The starting design was an antibody Fv modelled against a site-specific integrase from Alphaproteobacteria, possibly a single domain of that protein.

Target: MTEEKTTPLRERMIEDMRIRGIGDKAQKGHIRAIKDFAAFLGRSPDTATPEELRAYQLHMTNAGVTPSSFNARIIALRFFFGS

Starting design: VH: QVQLVQSGAEVKKPGSSVKVSCKASGYTVLRYHTHWVRQAPGQGLEWIGWIFAELDDEEYNEKFKGKATITADESTNTAYMELSSLRSEDTAVYYCARPEGLIGLAYWGQGTLVTVSS VL: DIQMTQSPSTLSASVGDRVTITCRSSQSLTYSNGESSLEWYQQKPGKAPKLLIYKGSNLASGVPARFSGSGSGTEFTLTISSLQPDDFATYYCFQTYNRRRTFGQGTKVEVK

The two are predicted to dock like this:
Amino acid sequence: MTEEKTTPLRERMIEDMRIRGIGDKAQKGHIRAIKDFAAFLGRSPDTATPEELRAYQLHMTNAGVTPSSFNARIIALRFFFGS
Amino acid sequence: QVQLVQSGAEVKKPGSSVKVSCKASGYTVLRYHTHWVRQAPGQGLEWIGWIFAELDDEEYNEKFKGKATITADESTNTAYMELSSLRSEDTAVYYCARPEGLIGLAYWGQGTLVTVSS
Amino acid sequence: DIQMTQSPSTLSASVGDRVTITCRSSQSLTYSNGESSLEWYQQKPGKAPKLLIYKGSNLASGVPARFSGSGSGTEFTLTISSLQPDDFATYYCFQTYNRRRTFGQGTKVEVK
Repeated sequence: MTEEKTTPLRERMIEDMRIRGIGDKAQKGHIRAIKDFAAFLGRSPDTATPEELRAYQLHMTNAGVTPSSFNARIIALRFFFGS
Repeated sequence: QVQLVQSGAEVKKPGSSVKVSCKASGYTVLRYHTHWVRQAPGQGLEWIGWIFAELDDEEYNEKFKGKATITADESTNTAYMELSSLRSEDTAVYYCARPEGLIGLAYWGQGTLVTVSS
Repeated sequence: DIQMTQSPSTLSASVGDRVTITCRSSQSLTYSNGESSLEWYQQKPGKAPKLLIYKGSNLASGVPARFSGSGSGTEFTLTISSLQPDDFATYYCFQTYNRRRTFGQGTKVEVK
């Protein structure tokens, strides 16, 4: 299935998505979105402040992210922080 | 307090490899990105890459792909950078650094001199 | 990759001078809210770099008020309003806009 090395956080994210019925393609998209947010933040994404999350949303609009990709990334972020 | 302590200077022959360590204290290395930066004698700073071990994510400067390998060991709270196929132009000081959120690279190791000579 | 070019490469100045260093990027680093993914670092010989400016214009903790950052889009400026003896060093801009970071080539500020 996946050729990426797995970690406890990655496995927890996958488990939570399966509980919610999220399909494999959307799961990969969610993981990618969270990796990109962590790269922006410079640390574990679960430690982000509301202000840092808002800053990332502005970053995505400036980085040329399409409206559909932006919405998908917002859904991923809401899923991650809503869990 | 956050500190990054790097391994000592190395003298290597062309064609060999070197692995530089960066031991973190005051935080868990898994939960922060660790950057590596080099500076050849009399030259500017070059960004090599970063690792984020918590999500098994990494990124490299294209120049260093296939040359540098960045890893981290949670059990020793240490990040590593390995350079392969060393040449004389790899002689440089190598730094590890950690960001402080959106503020930037606030914490730096003391640097490790790697000298490649016959 | 985003290219970063600094000017000048070397700058000769005297204590008390106003010093301006420019950094140019190959694409915009500025968000819609006006903040920029650009940092400035100071480095003295034999020492690790020290963060001076983040988000284009914010002073890092402990940095003297004579340092300021300005600019947006593809052009950024580091200004030292009145150069002090401690300020003779090399300065680097650094972009954090995308996953791959890039340093400028550096600007050495030396005694005239």

All structures and outcomes here are computed predictions, and none has been checked by experiment. Numbering runs sequentially along each chain rather than by an antibody scheme. Binder residues carry a VH or VL label, and unlabelled residues are the target's.

The heavy chain lay over the target's Gly42–Ser44 loop and the helix before it. In CDR-H1, VH Arg31 hydrogen-bonded to Ser44 and formed a salt bridge with Asp46, VH Tyr32 rested against Arg43, and VH His33 hydrogen-bonded to Gly42. In CDR-H2, VH Phe52 covered Ala38 and Arg43–Pro45, while VH Leu55 met Leu9, Ile34 and Lys35. CDR-H3 placed VH Pro99 on Gly42 and VH Leu102 on Phe40. From the light chain, VL Tyr31 lay against His59 and Asn62, and VL Arg99 paired with Asp36. Each trial mutated the incumbent, the best design so far, and was compared with it.

Trial 1 combined VH Y32L, VH F52Q and VL Y97F, and was predicted to bind much more weakly. The model could not place the variant reliably. Both VH mutations removed rings that had rested on Arg43, a plausible cost, whereas VL Tyr97 in CDR-L3 had held no lasting contact.

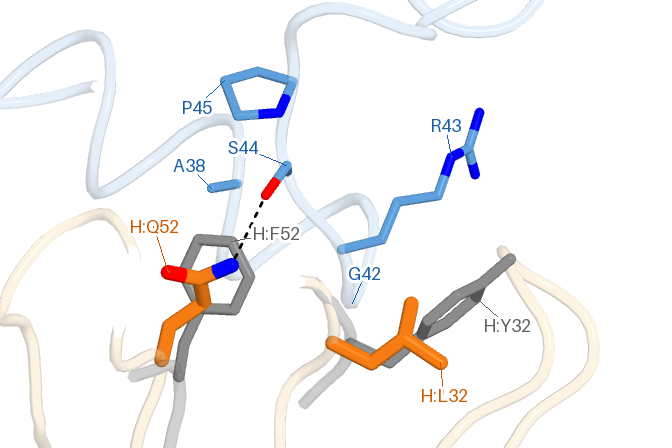
VH F52Q and Y32L near Ala38 and Gly42–Pro45, with old side chains in gray, new ones in orange and target residues in blue. Throughout, dashed lines are the polar contacts of just the one model drawn; the text follows the consensus of the predictions, so the two can differ.

In trial 2, VH L55Q, VH L102I and VL Y31N ranked far worse, with no dependable binding mode. A polar glutamine may have suited the largely nonpolar patch at Leu9 and Ile34 poorly, but the side chains facing Phe40 and His59 changed too, so the cause remained open.

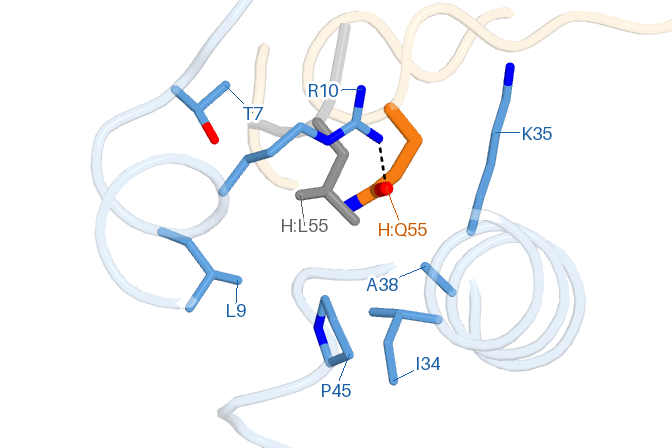
VH L55Q near Leu9, Arg10, Ile34 and Lys35.

Trial 3 brought together VH R31H, VH H33L and VL Y31D, which were predicted to strengthen binding. VH His31 kept the backbone-to-backbone hydrogen bond with Ser44 but gave up the Asp46 salt bridge. VH Leu33 likewise kept its backbone bond with Gly42 and lay on Ala39 and Gly42, though it lost Ala38 and the histidine's additional bond to Gly42. The smaller VL Asp31 touched only Asn62, and VL Tyr97 now met His59 through packing and a backbone hydrogen bond. That new contact may have outweighed the losses, although no single mutation could be credited. All three were carried forward in the new incumbent.

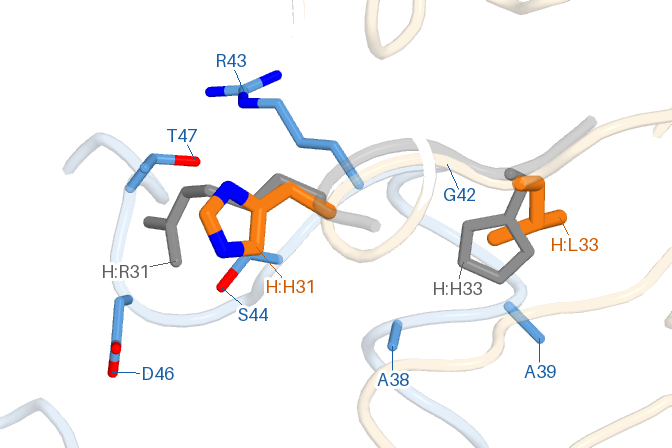
VH H33L and R31H near Ala38, Ala39, Gly42, Ser44 and Asp46.

Trial 4, with VH H31D, VH E54F and VL S32Q, was far inferior by the score, and its placement was uncertain. VH Glu54 had hydrogen-bonded to Thr7 and Ser44, and VL Ser32 to Asn62 through the backbone. Phenylalanine has no hydrogen-bonding side chain, and VH Asp31 may have brought unwelcome negative charge toward Asp46.

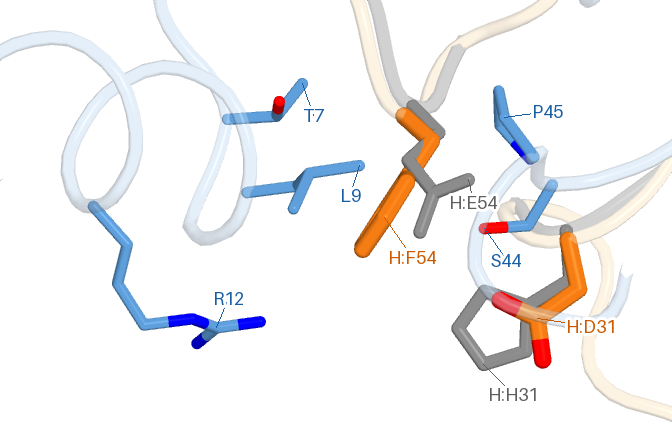
VH E54F and H31D near Thr7, Leu9, Ser44 and Pro45.

The mutations of trial 5, VH F52L, P99L and G101D, were predicted to diminish binding sharply. No convincing complex emerged. VH Pro99 had sat on Gly42, and VH Gly101 had grazed Leu41 and Arg43. Proline restricts a backbone and glycine frees it, so replacing both may have reshaped CDR-H3 just as VH Phe52 lost its ring.

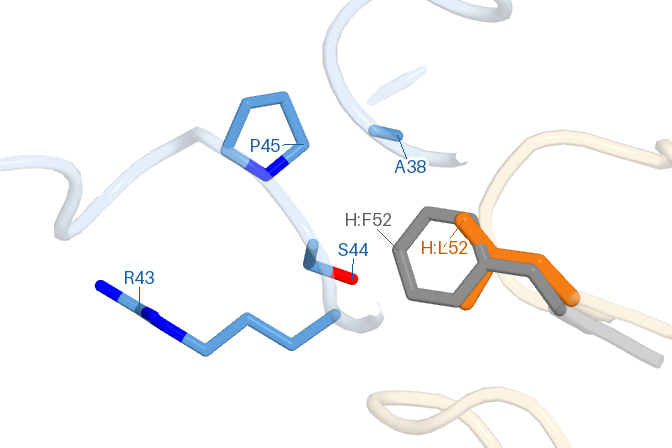
VH F52L near Ala38, Arg43, Ser44 and Pro45.

Trial 6 paired VH D56S with VL D31G and ranked about level with the incumbent, which was retained. VH Asp56 had only brushed Glu4, Lys5 and Lys35, and the serine still brushed Lys35. VL Gly31 kept just a faint contact with Asn62. Neither aspartate appeared essential.

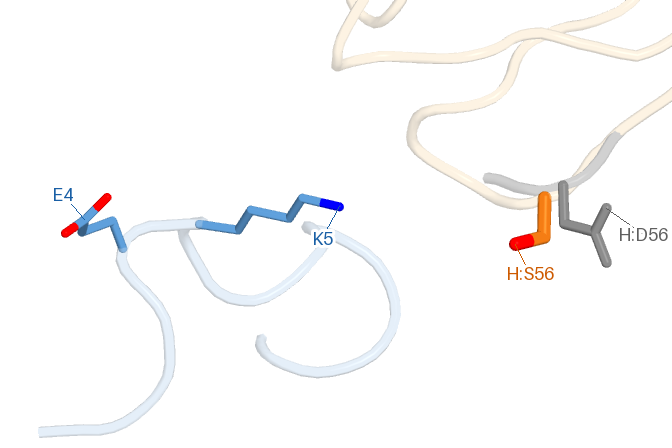
VH D56S near Glu4 and Lys5.

In trial 7, VH F52L, VH E100D and VL T96S left predicted binding essentially unchanged and were not adopted. VH Leu52 reached only Arg43, and the contacts of VH Leu33 with Ala39 and VH Leu55 with Ile34 disappeared. The other mutated positions had no steady contact before or after. The contacts did not explain why these losses cost so little, but the tolerance of leucine here pointed to the CDR-H3 mutations as the likelier trouble in trial 5.

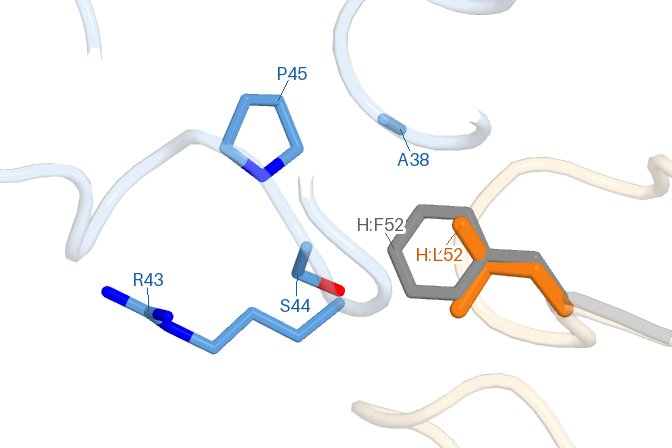
VH F52L beside Ala38 and Arg43–Pro45.

Trial 8 introduced VH Y32F, VH P99L and VL D31L, and the variant was predicted to bind far more weakly. It had no trustworthy pose. The ring facing Arg43 lost only its hydroxyl, while leucines replaced the proline on Gly42 and the aspartate beside polar Asn62. VH P99L, shared with trial 5, was a suspect but was never tested alone.

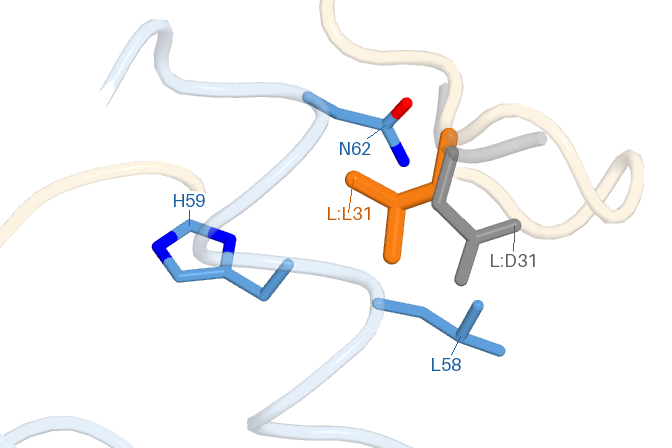
VL D31L near Leu58, His59 and Asn62, with the variant laid onto the incumbent's pose.

VH F52P and VL S32D, in trial 9, ranked far worse and left the model without a settled orientation. Proline could hardly cover Ala38 and Arg43–Pro45 as phenylalanine had, and it may have distorted CDR-H2. The simultaneous addition of a charge next to Asn62 prevented a firm attribution.

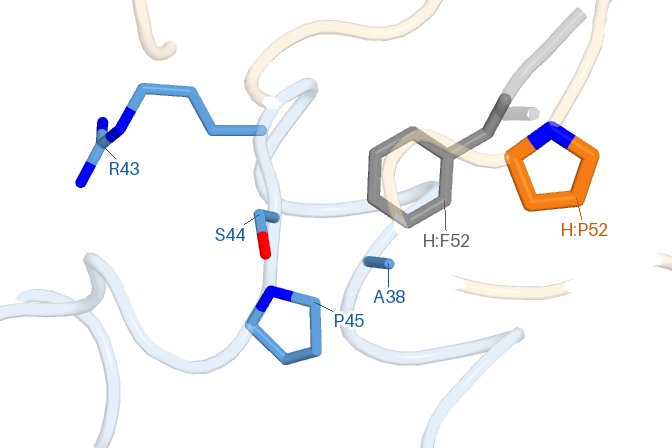
VH F52P near Ala38, Arg43, Ser44 and Pro45.

Trial 10 applied VH L33W, VH P99R and VL D31N, and was predicted to weaken binding greatly. The complex could not be modelled with confidence. VH Leu33 and VH Pro99 had both fitted against Gly42, where the lack of a side chain allows a close approach, and tryptophan and arginine probably crowded that spot. The change beside Asn62 was chemically milder.

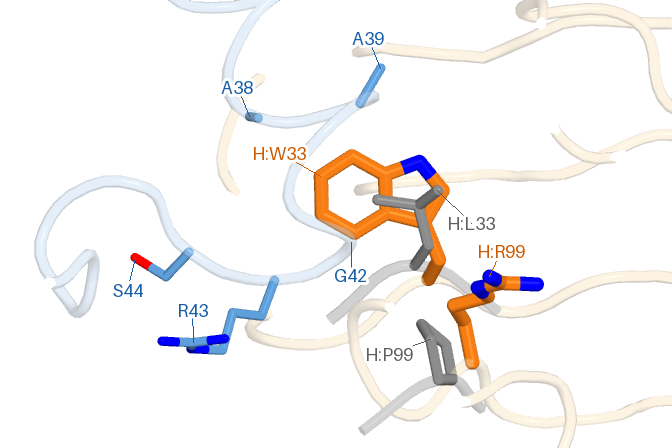
VH L33W and P99R near Ala39, Gly42 and Arg43.

With VH Y32K and D56L, trial 11 was markedly inferior by the score and gave no reliable pose. Lysine put a positive charge where tyrosine had lain against the positive Arg43. Since VH Asp56 made only glancing contacts and had tolerated serine, the lysine seemed the likelier cause, though leucine may have had its own cost.

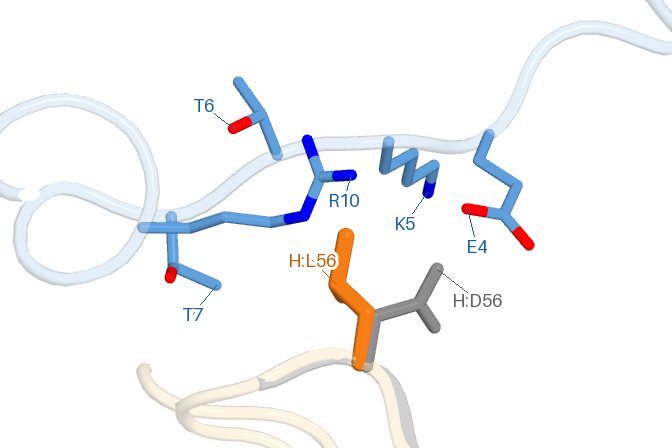
VH D56L near Glu4, Lys5, Thr7 and Arg10.

Trial 12 combined VH Y32D, VH L55Y and VL S32K, and ranked far below the incumbent. Its binding mode was unresolved. Aspartate could in principle pair with Arg43, but it lacks tyrosine's broad face. Meanwhile, a bulkier ring replaced the leucine at Leu9 and Ile34, and a long, charged side chain replaced the serine at Asn62. Any of these could have contributed.

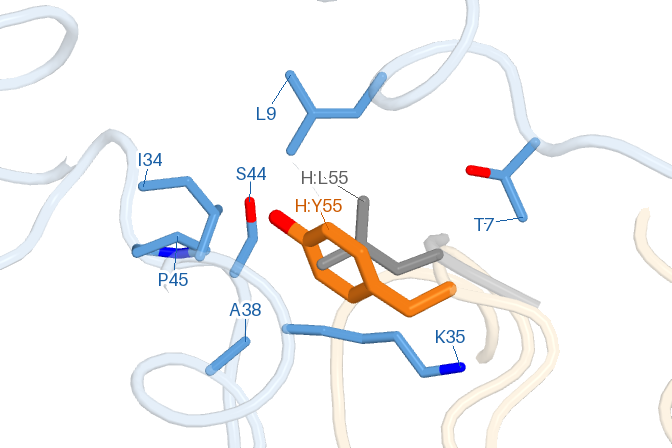
VH L55Y near Leu9, Ile34, Lys35 and Ala38.

In trial 13, VH L33H and F52K were predicted to diminish binding. The restored histidine regained Ala38 and its extra hydrogen bond to Gly42, and VH His31 added a backbone bond to Ser44. However, VH Lys52 touched only Arg43, VH Glu54 stopped packing against Ser44, and VH Leu55 left Ile34. Leucine had been tolerated at VH position 52 with similarly reduced contact, so lysine's charge beside Arg43 may have mattered, as may the loss of VH Leu33.

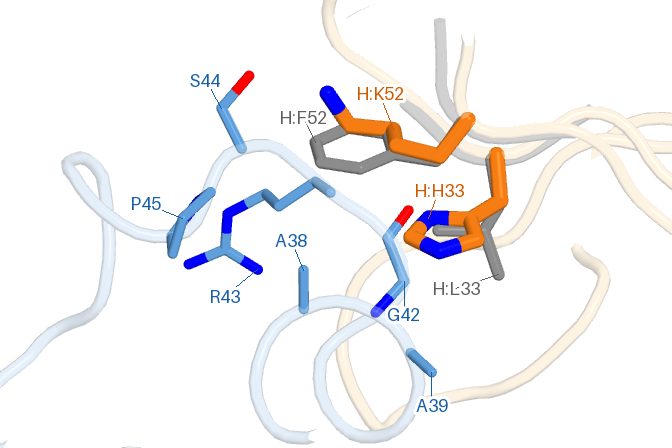
VH L33H and F52K near Ala38, Ala39 and Gly42–Pro45.

Trial 14 made VL D31G and S32T, with no appreciable change in predicted binding. The glycine scarcely reached Asn62, and the threonine lost the backbone bond to it, only skimming Leu58 and Thr61. VL Tyr97 picked up packing against Asn62, perhaps in compensation. The incumbent stayed.

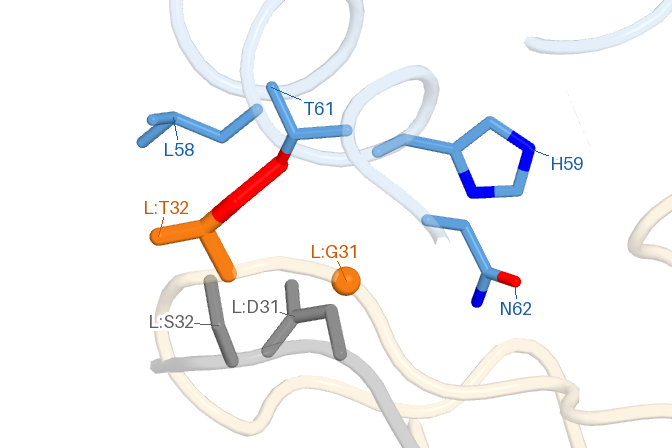
VL S32T and D31G near Leu58, His59, Thr61 and Asn62.

VH H31E, VL L29I and VL D31Y made up trial 15, which was predicted to bind much more weakly. VH Glu31 preserved the backbone bond with Ser44, and VL position 29 stayed clear of the target. VL Tyr31 packed against His59 and Asn62 and hydrogen-bonded to His59, but VL Tyr97 lost its own backbone bond to that histidine.

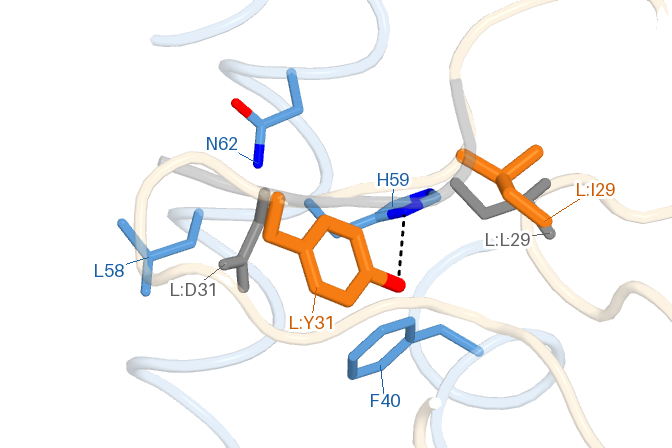
VL D31Y and L29I near Phe40, Leu58, His59 and Asn62.

Trial 16 used VH H31E and VL D31Y alone and ranked worse than the incumbent, though less severely. Both residues made the same contacts as in trial 15, and the VL Tyr97 bond survived. The comparison implicated VL L29I in the extra penalty, perhaps through the shape of CDR-L1. The remaining deficit might have reflected repulsion between VH Glu31 and Asp46 or a poorer fit of the tyrosine, despite its added contacts.

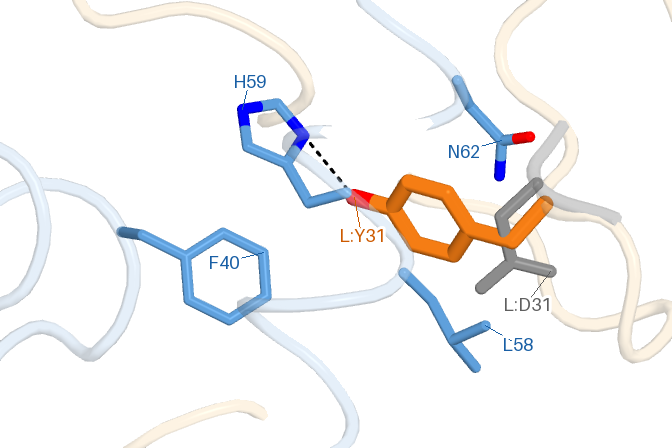
VL D31Y near Phe40, Leu58, His59 and Asn62.

In trial 17, VL S37Y and Y97F were predicted to boost binding. VL Ser37 in CDR-L1 had made no lasting contact, whereas the tyrosine reached both Phe40 and His59. VL Phe97 gave up the tyrosine's hydrogen bond to the Asn62 backbone, kept its interactions with His59 and added packing on Ala63. Nearby, VL Asp31 gained packing and a hydrogen bond with His59, and VL Ser32 bonded further with Asn62. The rings plausibly enclosed His59 and buried more nonpolar surface, although their separate shares were unknown. Both were carried forward in the new incumbent.

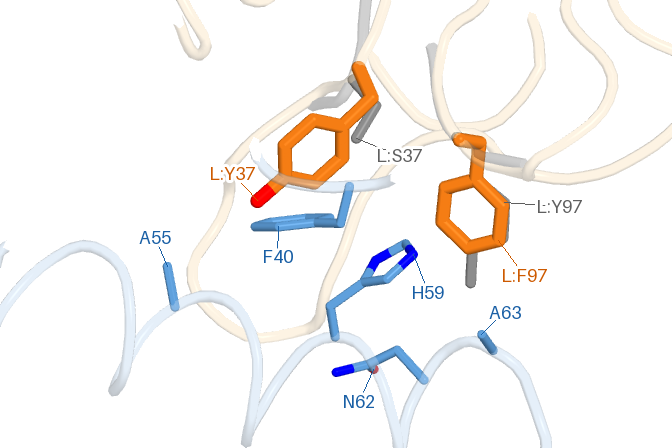
VL Y97F and S37Y near Phe40, Ala55, His59, Asn62 and Ala63.

Trial 18 tested VH L30F, VH Y32D and VL S32D, and was far inferior by the score. VH Phe30 made a new contact with Thr7, VL Asp32 hydrogen-bonded to Thr61 as well as Asn62, and VL Phe97 reached Asn62. Against these gains, VH Asp32 only grazed Gly42 and Arg43, and VH Leu102 lost Leu41. Loss of the tyrosine's packing was a likely cause, consistent with every earlier replacement there.

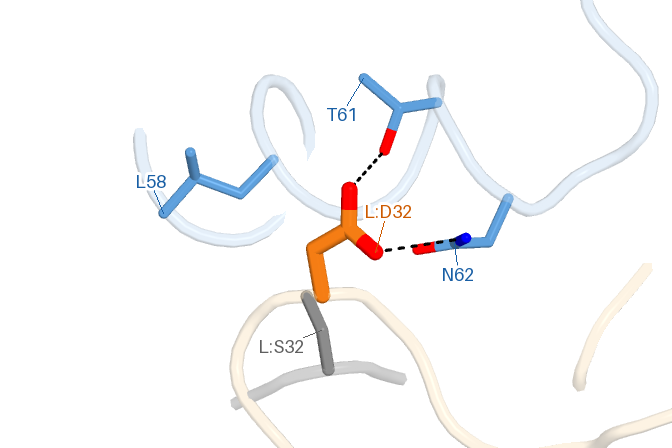
VL S32D near Leu58, Thr61 and Asn62.

The best design overall was the incumbent from trial 17, carrying VH R31H and H33L with VL Y31D, S37Y and Y97F. It ranked far better than the starting design, and its predicted interface was moderately confident.

Final design: VH: QVQLVQSGAEVKKPGSSVKVSCKASGYTVLHYLTHWVRQAPGQGLEWIGWIFAELDDEEYNEKFKGKATITADESTNTAYMELSSLRSEDTAVYYCARPEGLIGLAYWGQGTLVTVSS VL: DIQMTQSPSTLSASVGDRVTITCRSSQSLTDSNGESYLEWYQQKPGKAPKLLIYKGSNLASGVPARFSGSGSGTEFTLTISSLQPDDFATYYCFQTFNRRRTFGQGTKVEVK

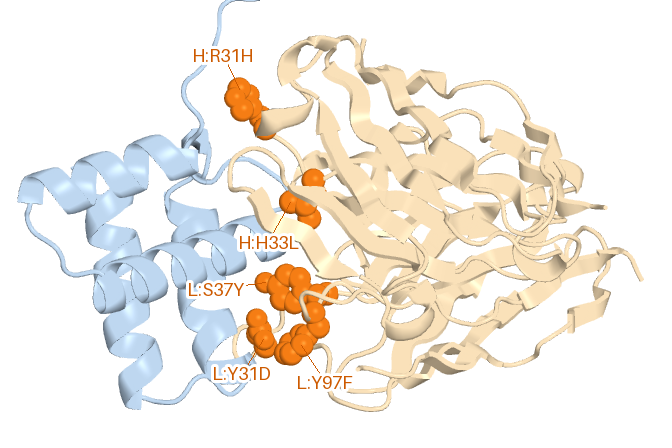
The whole final complex, with the target in pale blue, the binder in pale orange and side chains that differ from the start as orange spheres.

For this target, the predictions favored a close fit around the Gly42–Ser44 loop: backbone hydrogen bonds from VH positions 31 and 33, tyrosine at VH 32 against Arg43, and compact residues such as VH Leu33 and VH Pro99 over Gly42. They favored nonpolar side chains at VH 52, either phenylalanine or leucine, and leucine at VH 55 against Leu9 and Ile34. Around Phe40, His59 and Ala63, they favored aromatic rings at VL 37 and 97, with small residues at VL 31 and 32 beside Asn62. The salt bridge from VL Arg99 to Asp36 persisted but was never probed, while the one to Asp46 appeared dispensable.

The predictions argued against bulk over Gly42, lysine facing Arg43, acidic residues at VH 31, and replacing VH Tyr32 or VH Pro99. Because mutations were always tested in groups, these preferences remain inferences. Extra hydrogen bonds alone did not ensure a better rank, and the favored design kept its hold on the loop while extending its packing around His59.